The target is a phosphopantetheine-binding protein from Kribbella flavida.

Target sequence: MEHLQQTWPDAFEETVRSLLPAYPAQQPLPPDASFRSVGLDSLGIMTLVMRLQQRFAVRFPPAVVAIANFETPAAAWRTVSAALDDNS

Starting nanobody, numbered sequentially along the chain: QVQLVETGGGLVQTGGSLRLSCKASGRTFNEWAMGWFRQAPGKERDFVAKIGGLMGKTTYADSVKGRFTISRDNASNMVYLLMNNLKPEDTAVYYCAAKDVARAQYLGEDDYDYWGQGTQVTVSS

The two are predicted to dock like this:
Amino acid sequence: MEHLQQTWPDAFEETVRSLLPAYPAQQPLPPDASFRSVGLDSLGIMTLVMRLQQRFAVRFPPAVVAIANFETPAAAWRTVSAALDDNS
Amino acid sequence: QVQLVETGGGLVQTGGSLRLSCKASGRTFNEWAMGWFRQAPGKERDFVAKIGGLMGKTTYADSVKGRFTISRDNASNMVYLLMNNLKPEDTAVYYCAAKDVARAQYLGEDDYDYWGQGTQVTVSS
Repeated sequence: MEHLQQTWPDAFEETVRSLLPAYPAQQPLPPDASFRSVGLDSLGIMTLVMRLQQRFAVRFPPAVVAIANFETPAAAWRTVSAALDDNS
Repeated sequence: QVQLVETGGGLVQTGGSLRLSCKASGRTFNEWAMGWFRQAPGKERDFVAKIGGLMGKTTYADSVKGRFTISRDNASNMVYLLMNNLKPEDTAVYYCAAKDVARAQYLGEDDYDYWGQGTQVTVSS
């Protein structure tokens, strides 16, 4: 039962799903699956980064905007969370 | 599971220096915030220093600013506390701590999730 205890706010979930309109609404976002495997390409990931910055009122420095930091839902939430923690 | 192990404590004279080390093992992440805390006998545990996971932002308690330096090496999973110009008031057990920022942000908490067993620092006059 992998990663069922990893959770993120509805605001994060909604932001990710806004870029995955074909992903079934009743299927959980897999925390450790690559965004590629759920239908998000590199342009989509960059759009996700921009939407996460807007939704959470954070700025990611260029060094942070890397594929590994946004590769999976869990990685993306950790990155947002670290930015929120730094600004608090 | 996550384990934090502190080393480098000891007896030092007023004005001396020590460097504490904390090795993190288990399932950890570079994005986590790391911190040092201390507890003197009969006192509450006090914040000493924090280093953030994203850009390495550092924060210090007023009582140690300018004397203590926190740093981290993610490649070796190490966190350090360099303590200069030590005073008797710095005598305490020092604890390394890790904050799972993803969990903390989701729950709206500021608590650290994992703690080491501590290392004793004693500053003699």

All structures and binding outcomes described here are computational predictions, and none has been measured.

The first design, Phe29→Trp/Glu31→Trp/Tyr106→Leu, is predicted to stabilize the complex relative to the starting nanobody. In CDR1, position 29 loses its contact with target Arg78, while Trp31 still packs on Arg78 but gives up the glutamate's salt bridge and its contact with Ala82. In CDR3, Leu106 keeps the tyrosine's contacts with target Thr7, Trp8 and Pro9 and adds Gln6. Leucine may fit this loop better, although no mutation is tested alone. This design becomes the reference for further mutations.

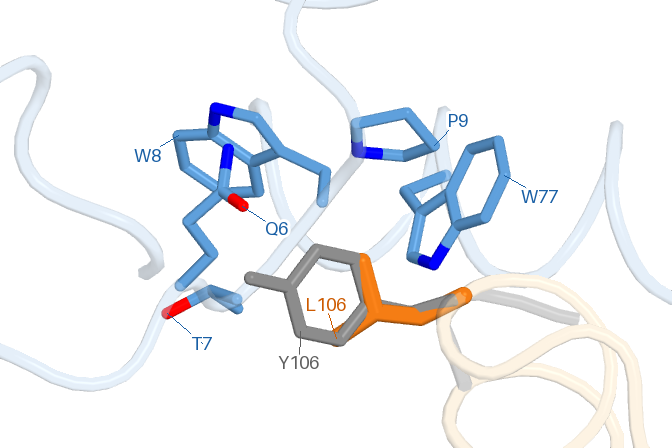
Tyr106→Leu beside target Gln6, Thr7, Trp8, Pro9 and Trp77, with the old side chain in gray, the new one in orange and the target in blue. In every panel, a dashed line is a polar contact in that particular model; the text counts only contacts that most of the models share.

Gly52→Glu/Met55→Ile/Val101→Thr scores far below the reference, and no reliable binding mode emerges. In the reference, CDR2 residue Gly52 grazes target Asp86, Met55 lies against Pro61, Val64 and Ala83, and Val101 rests on Ser81, Ala82 and Asp85. Glutamate may be too bulky for the glycine's place, and threonine makes a nonpolar contact more polar.

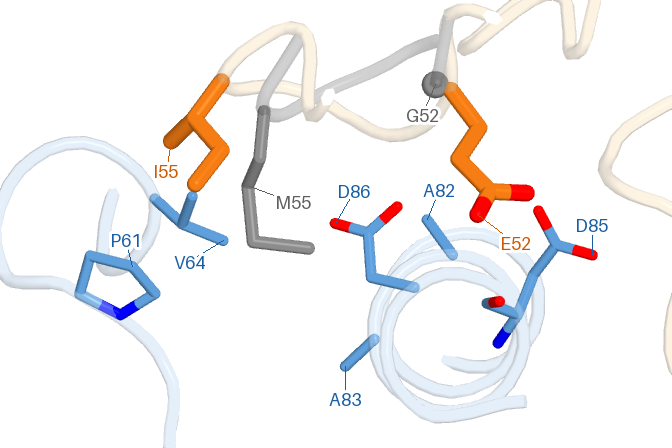
Met55→Ile and Gly52→Glu, overlaid on the reference pose, near target Pro61, Val64, Ala82, Ala83, Asp85 and Asp86.

With Trp31→Gln/Lys99→Tyr/Ala102→Leu, predicted affinity falls sharply and the nanobody's placement becomes uncertain. Tyrosine cannot reproduce the salt bridge from Lys99 to target Asp85, and glutamine offers Arg78 less packing surface than tryptophan. The backbone of Ala102 hydrogen-bonds to target Trp77, an approach that leucine could obstruct.

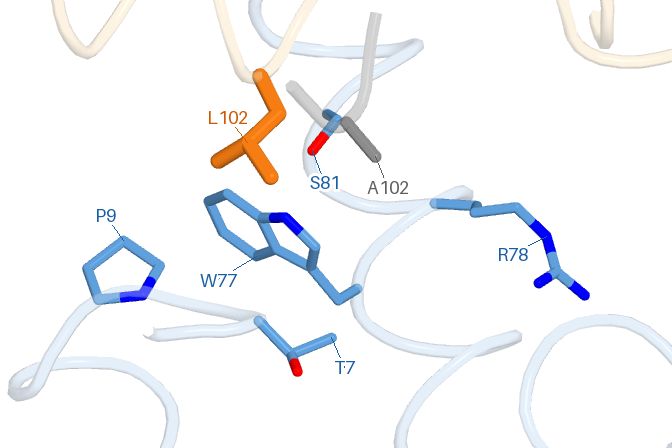
Ala102→Leu, overlaid on the reference pose, near target Thr7, Pro9, Trp77, Arg78 and Ser81.

The modelled interaction gets stronger with Trp31→Leu/Met55→Asn. Where tryptophan packs only on target Arg78, Leu31 also reaches Thr79 and Ala82, suggesting a better fit along the helix. Asn55 keeps the contact with target Pro61 and trades those with Val64 and Ala83 for a backbone hydrogen bond to Asp86. Binder Leu54 takes up Val64 and Ala83 while leaving Thr79, and binder Arg27 comes near the like-charged Arg78. Both mutations are carried forward in the new reference.

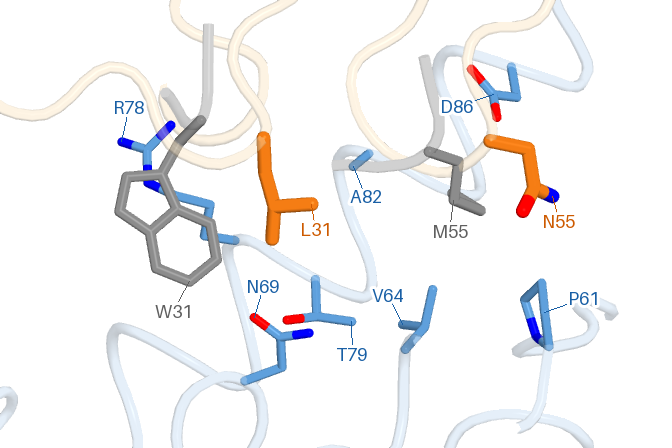
Met55→Asn and Trp31→Leu among target Pro61, Val64, Asn69, Arg78, Thr79, Ala82 and Asp86.

Gly52→Phe/Asn55→Glu is predicted to destabilize the complex severely, leaving no dependable pose. Both positions lie by target Asp86. Phenylalanine may crowd the space that glycine leaves open, while glutamate could be repelled by the aspartate to which Asn55 makes its backbone hydrogen bond.

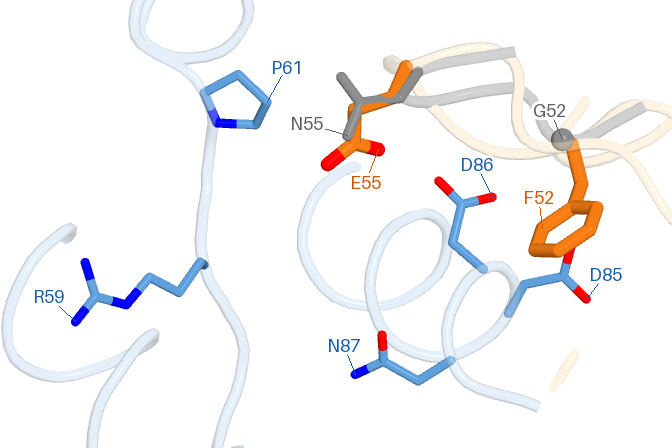
Asn55→Glu and Gly52→Phe, overlaid on the reference pose, near target Arg59, Pro61, Asp85, Asp86 and Asn87.

For Asn30→Val/Leu54→Glu/Val101→Leu, the predicted effect is strongly negative, and the complex cannot be modelled with confidence. Asn30 only brushes target Asn69 and Arg78, but Leu54 covers the nonpolar Val64, Ala82 and Ala83, where burying a carboxylate should be costly. Leucine at 101 also adds bulk against the helix.

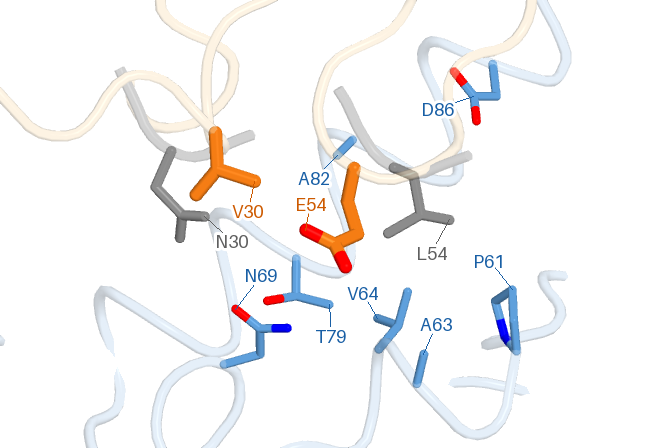
Leu54→Glu and Asn30→Val, overlaid on the reference pose, near target Pro61, Ala63, Val64, Asn69, Thr79, Ala82 and Asp86.

Asn30→Ser/Asn55→Lys leaves predicted affinity essentially unchanged, so the reference stays. Ser30 remains marginal, just grazing target Arg78. Like asparagine, Lys55 packs on target Pro61 and makes the backbone hydrogen bond to Asp86. That bond does not require a particular side chain, which may explain the tolerance.

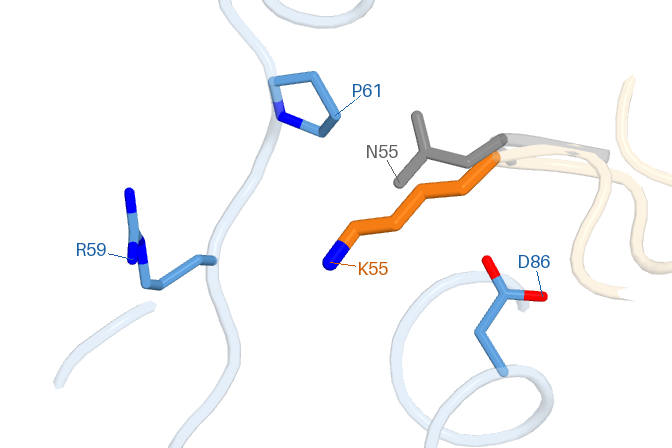
Asn55→Lys beside target Arg59, Pro61 and Asp86.

Leu31→His/Ala102→Leu weakens the modelled interaction greatly, and no convincing pose is found. Histidine puts a polar ring where Leu31 packs on target Arg78, Thr79 and Ala82. Ala102 sits against Trp77 and Arg78, and this second loss of the pose with leucine there suggests limited room, though neither design isolates it.

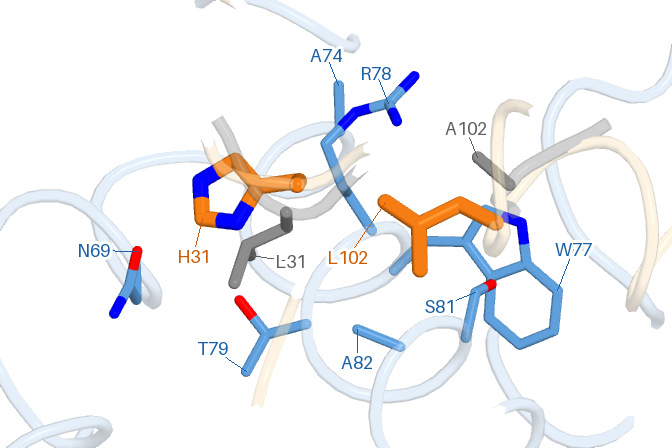
Leu31→His and Ala102→Leu, overlaid on the reference pose, near target Asn69, Ala74, Trp77, Arg78, Thr79, Ser81 and Ala82.

Asn30→Phe/Leu31→Trp scores below the reference. Phe30 makes only glancing contact with target Asn69, and Trp31 again packs on Arg78 without reaching Thr79 or Ala82. In CDR2, Leu54 shifts from target Ala83 to Thr79, and Asn55 loses its hydrogen bond to Asp86. This partly reverses the earlier rearrangement, suggesting that residue 31 influences how CDR2 sits.

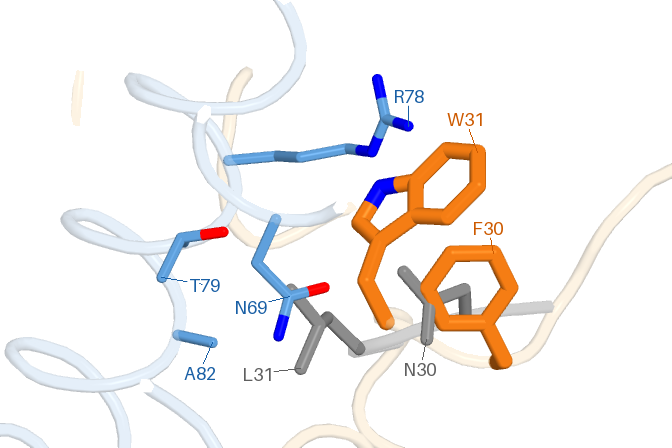
Leu31→Trp and Asn30→Phe beside target Asn69, Arg78, Thr79 and Ala82.

Predicted affinity drops steeply with Lys57→Arg/Val101→Tyr, which yields no trustworthy binding mode. Lys57 packs on target Asp86 and hydrogen-bonds to its backbone, and arginine keeps the charge but alters the geometry. The more drastic change is tyrosine, which may not fit where valine meets target Ser81, Ala82 and Asp85.

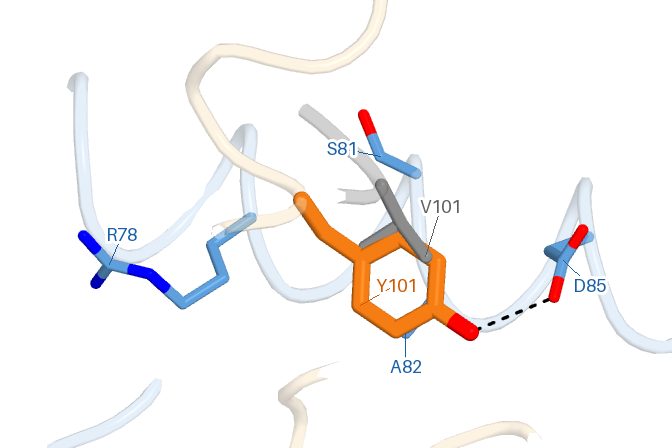
Val101→Tyr beside target Arg78, Ser81, Ala82 and Asp85.

Gly52→Lys/Ala102→His has a large negative predicted effect, with the pose left unresolved. Lysine could in principle complement target Asp86, yet designs with acidic, aromatic and basic residues at 52 all fare alike, which points to size more than charge. Histidine may similarly crowd the close approach of Ala102 to target Trp77 and Arg78.

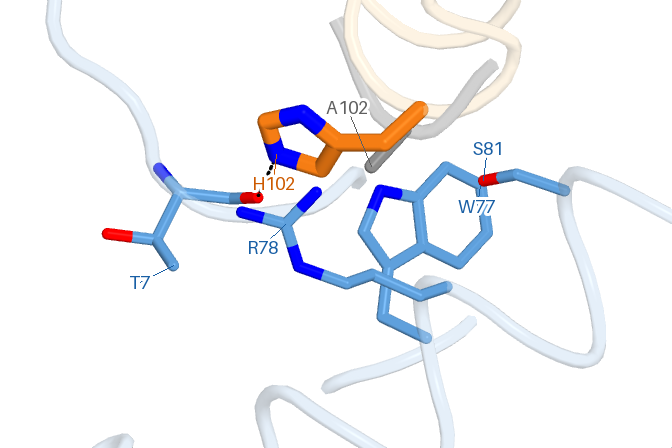
Ala102→His beside target Thr7, Trp77, Arg78 and Ser81.

The modelled interaction gets weaker with Asn30→Gly/Leu31→Asn. Gly30 makes no lasting contact. Asn31 packs on target Arg78 and gains a hydrogen bond to it, but leaves Thr79 and Ala82, and binder Asn55 loses its bond to Asp86. The new polar contact apparently does not repay these losses, even with binder Arg27 no longer near Arg78.

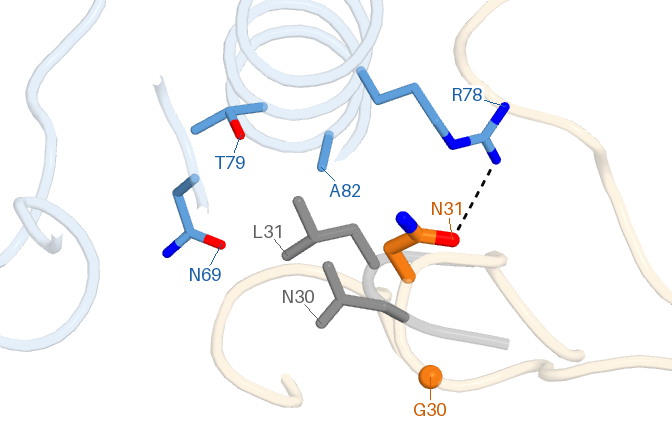
Leu31→Asn and Asn30→Gly beside target Asn69, Arg78, Thr79 and Ala82.

Val101→Leu/Leu106→Gln scores far below the reference. Leu101 keeps valine's contacts and adds a backbone hydrogen bond to target Ser81, while Gln106 exchanges packing on target Gln6 through Pro9 for a hydrogen bond to the Gln5 backbone. Elsewhere, Lys99 loses its salt bridge to target Asp85, Gln105 leaves Ser81, and Leu31 moves from Ala82 to Asn69. New hydrogen bonds from Asn55 to target Asp86 and from Lys57 to the Ser88 backbone appear not to make up for the lost packing and ion pair.

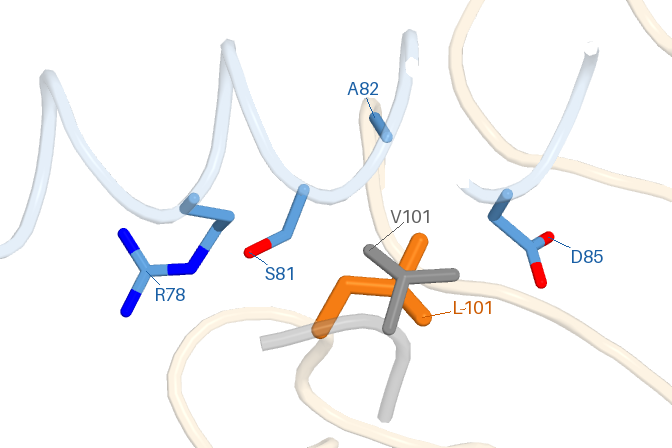
Val101→Leu beside target Arg78, Ser81, Ala82 and Asp85.

Asn55→Trp/Asp100→Leu is predicted to destabilize the complex heavily, and the nanobody has no well-defined position. Leucine removes the salt bridge between CDR3 residue Asp100 and target Arg78. Tryptophan may also be too broad for the site by target Pro61 and Asp86, which accepts the slimmer methionine, asparagine and lysine.

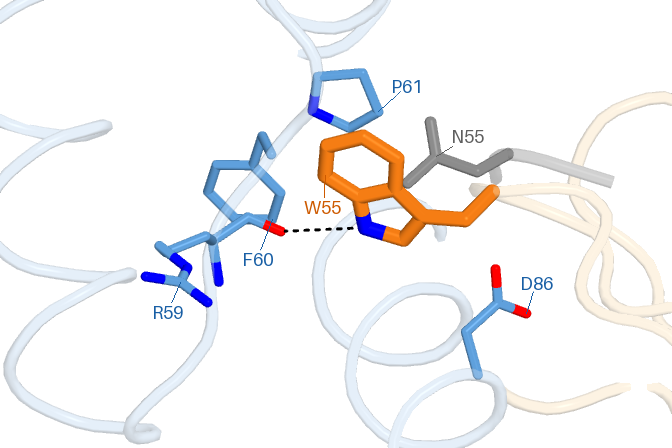
Asn55→Trp beside target Arg59, Phe60, Pro61 and Asp86.

With Leu31→Phe/Asp100→Trp/Leu106→Trp, predicted affinity falls a long way and no credible pose remains. The salt bridge to target Arg78 is again forfeited, and rings replace the leucines on the helix and the Gln6 to Pro9 loop. Earlier designs stay docked with aromatic residues at 31 and 106, so the loss of Asp100 is a plausible cause, though unproven.

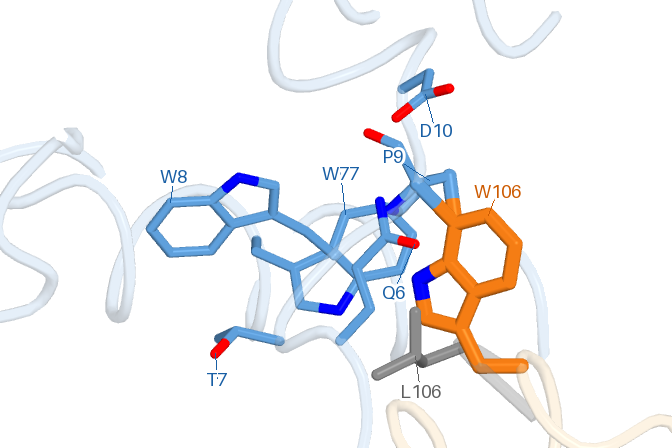
Leu106→Trp beside target Gln6, Thr7, Trp8, Pro9, Asp10 and Trp77.

For Leu54→Ile/Ala102→Gly, the predicted effect is negative. Ile54 retains target Val64, Ala82 and Ala83 and adds Pro61, so its contacts do not explain the decline. Gly102 keeps the backbone hydrogen bond to target Trp77 but no longer packs on Arg78. Losing the methyl group, and perhaps loosening CDR3, may account for the result.

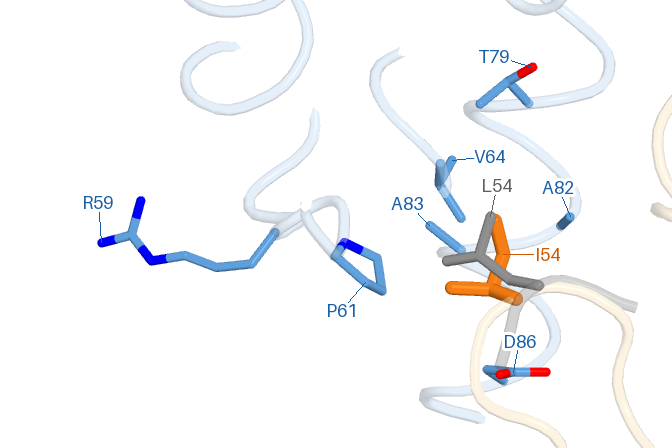
Leu54→Ile among target Arg59, Pro61, Val64, Thr79, Ala82, Ala83 and Asp86.

The best design overall is the fourth, which carries Phe29→Trp/Glu31→Leu/Met55→Asn/Tyr106→Leu relative to the starting nanobody. It scores above the start, and its interface is predicted with confidence.

Final sequence: QVQLVETGGGLVQTGGSLRLSCKASGRTWNLWAMGWFRQAPGKERDFVAKIGGLNGKTTYADSVKGRFTISRDNASNMVYLLMNNLKPEDTAVYYCAAKDVARAQLLGEDDYDYWGQGTQVTVSS

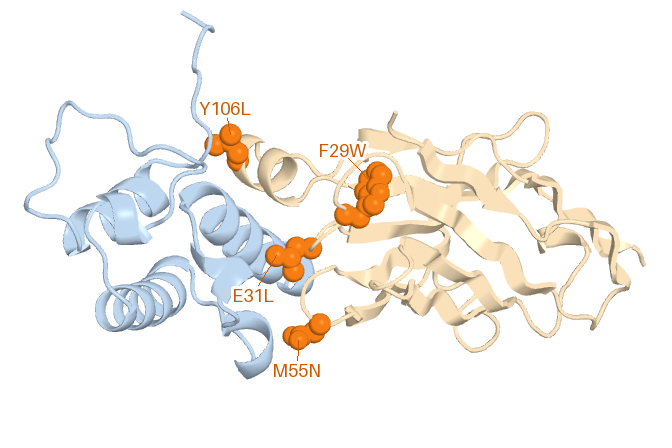
The final complex, with the target in pale blue, the nanobody in pale orange and side chains that differ from the start as orange spheres.

Because every design combines mutations, preferences at single positions remain inferences. The predictions favor a binder that covers the target helix from Trp77 to Asp86 with modestly sized nonpolar side chains: Leu31 on Arg78, Thr79 and Ala82, Leu54 on Val64, Ala82 and Ala83, Val101 on Ser81, Ala82 and Asp85, and Ala102 against Trp77 and Arg78. Binder Gln105 adds packing on Trp77, Ser81 and Leu84, and Leu106 covers the Gln6 to Pro9 loop. Complementary charges flank this packing, with binder Asp100 paired to Arg78, Lys50 and Lys99 paired to Asp85, and Lys57 against Asp86. Binder position 55 accepts asparagine or lysine, and position 30 contributes little direct contact.

The predictions disfavor adding a side chain at binder position 52, replacing Val101, making Ala102 larger or smaller, placing polar residues at 31, 54 or 106, and giving up the salt bridges to target Arg78 and Asp85.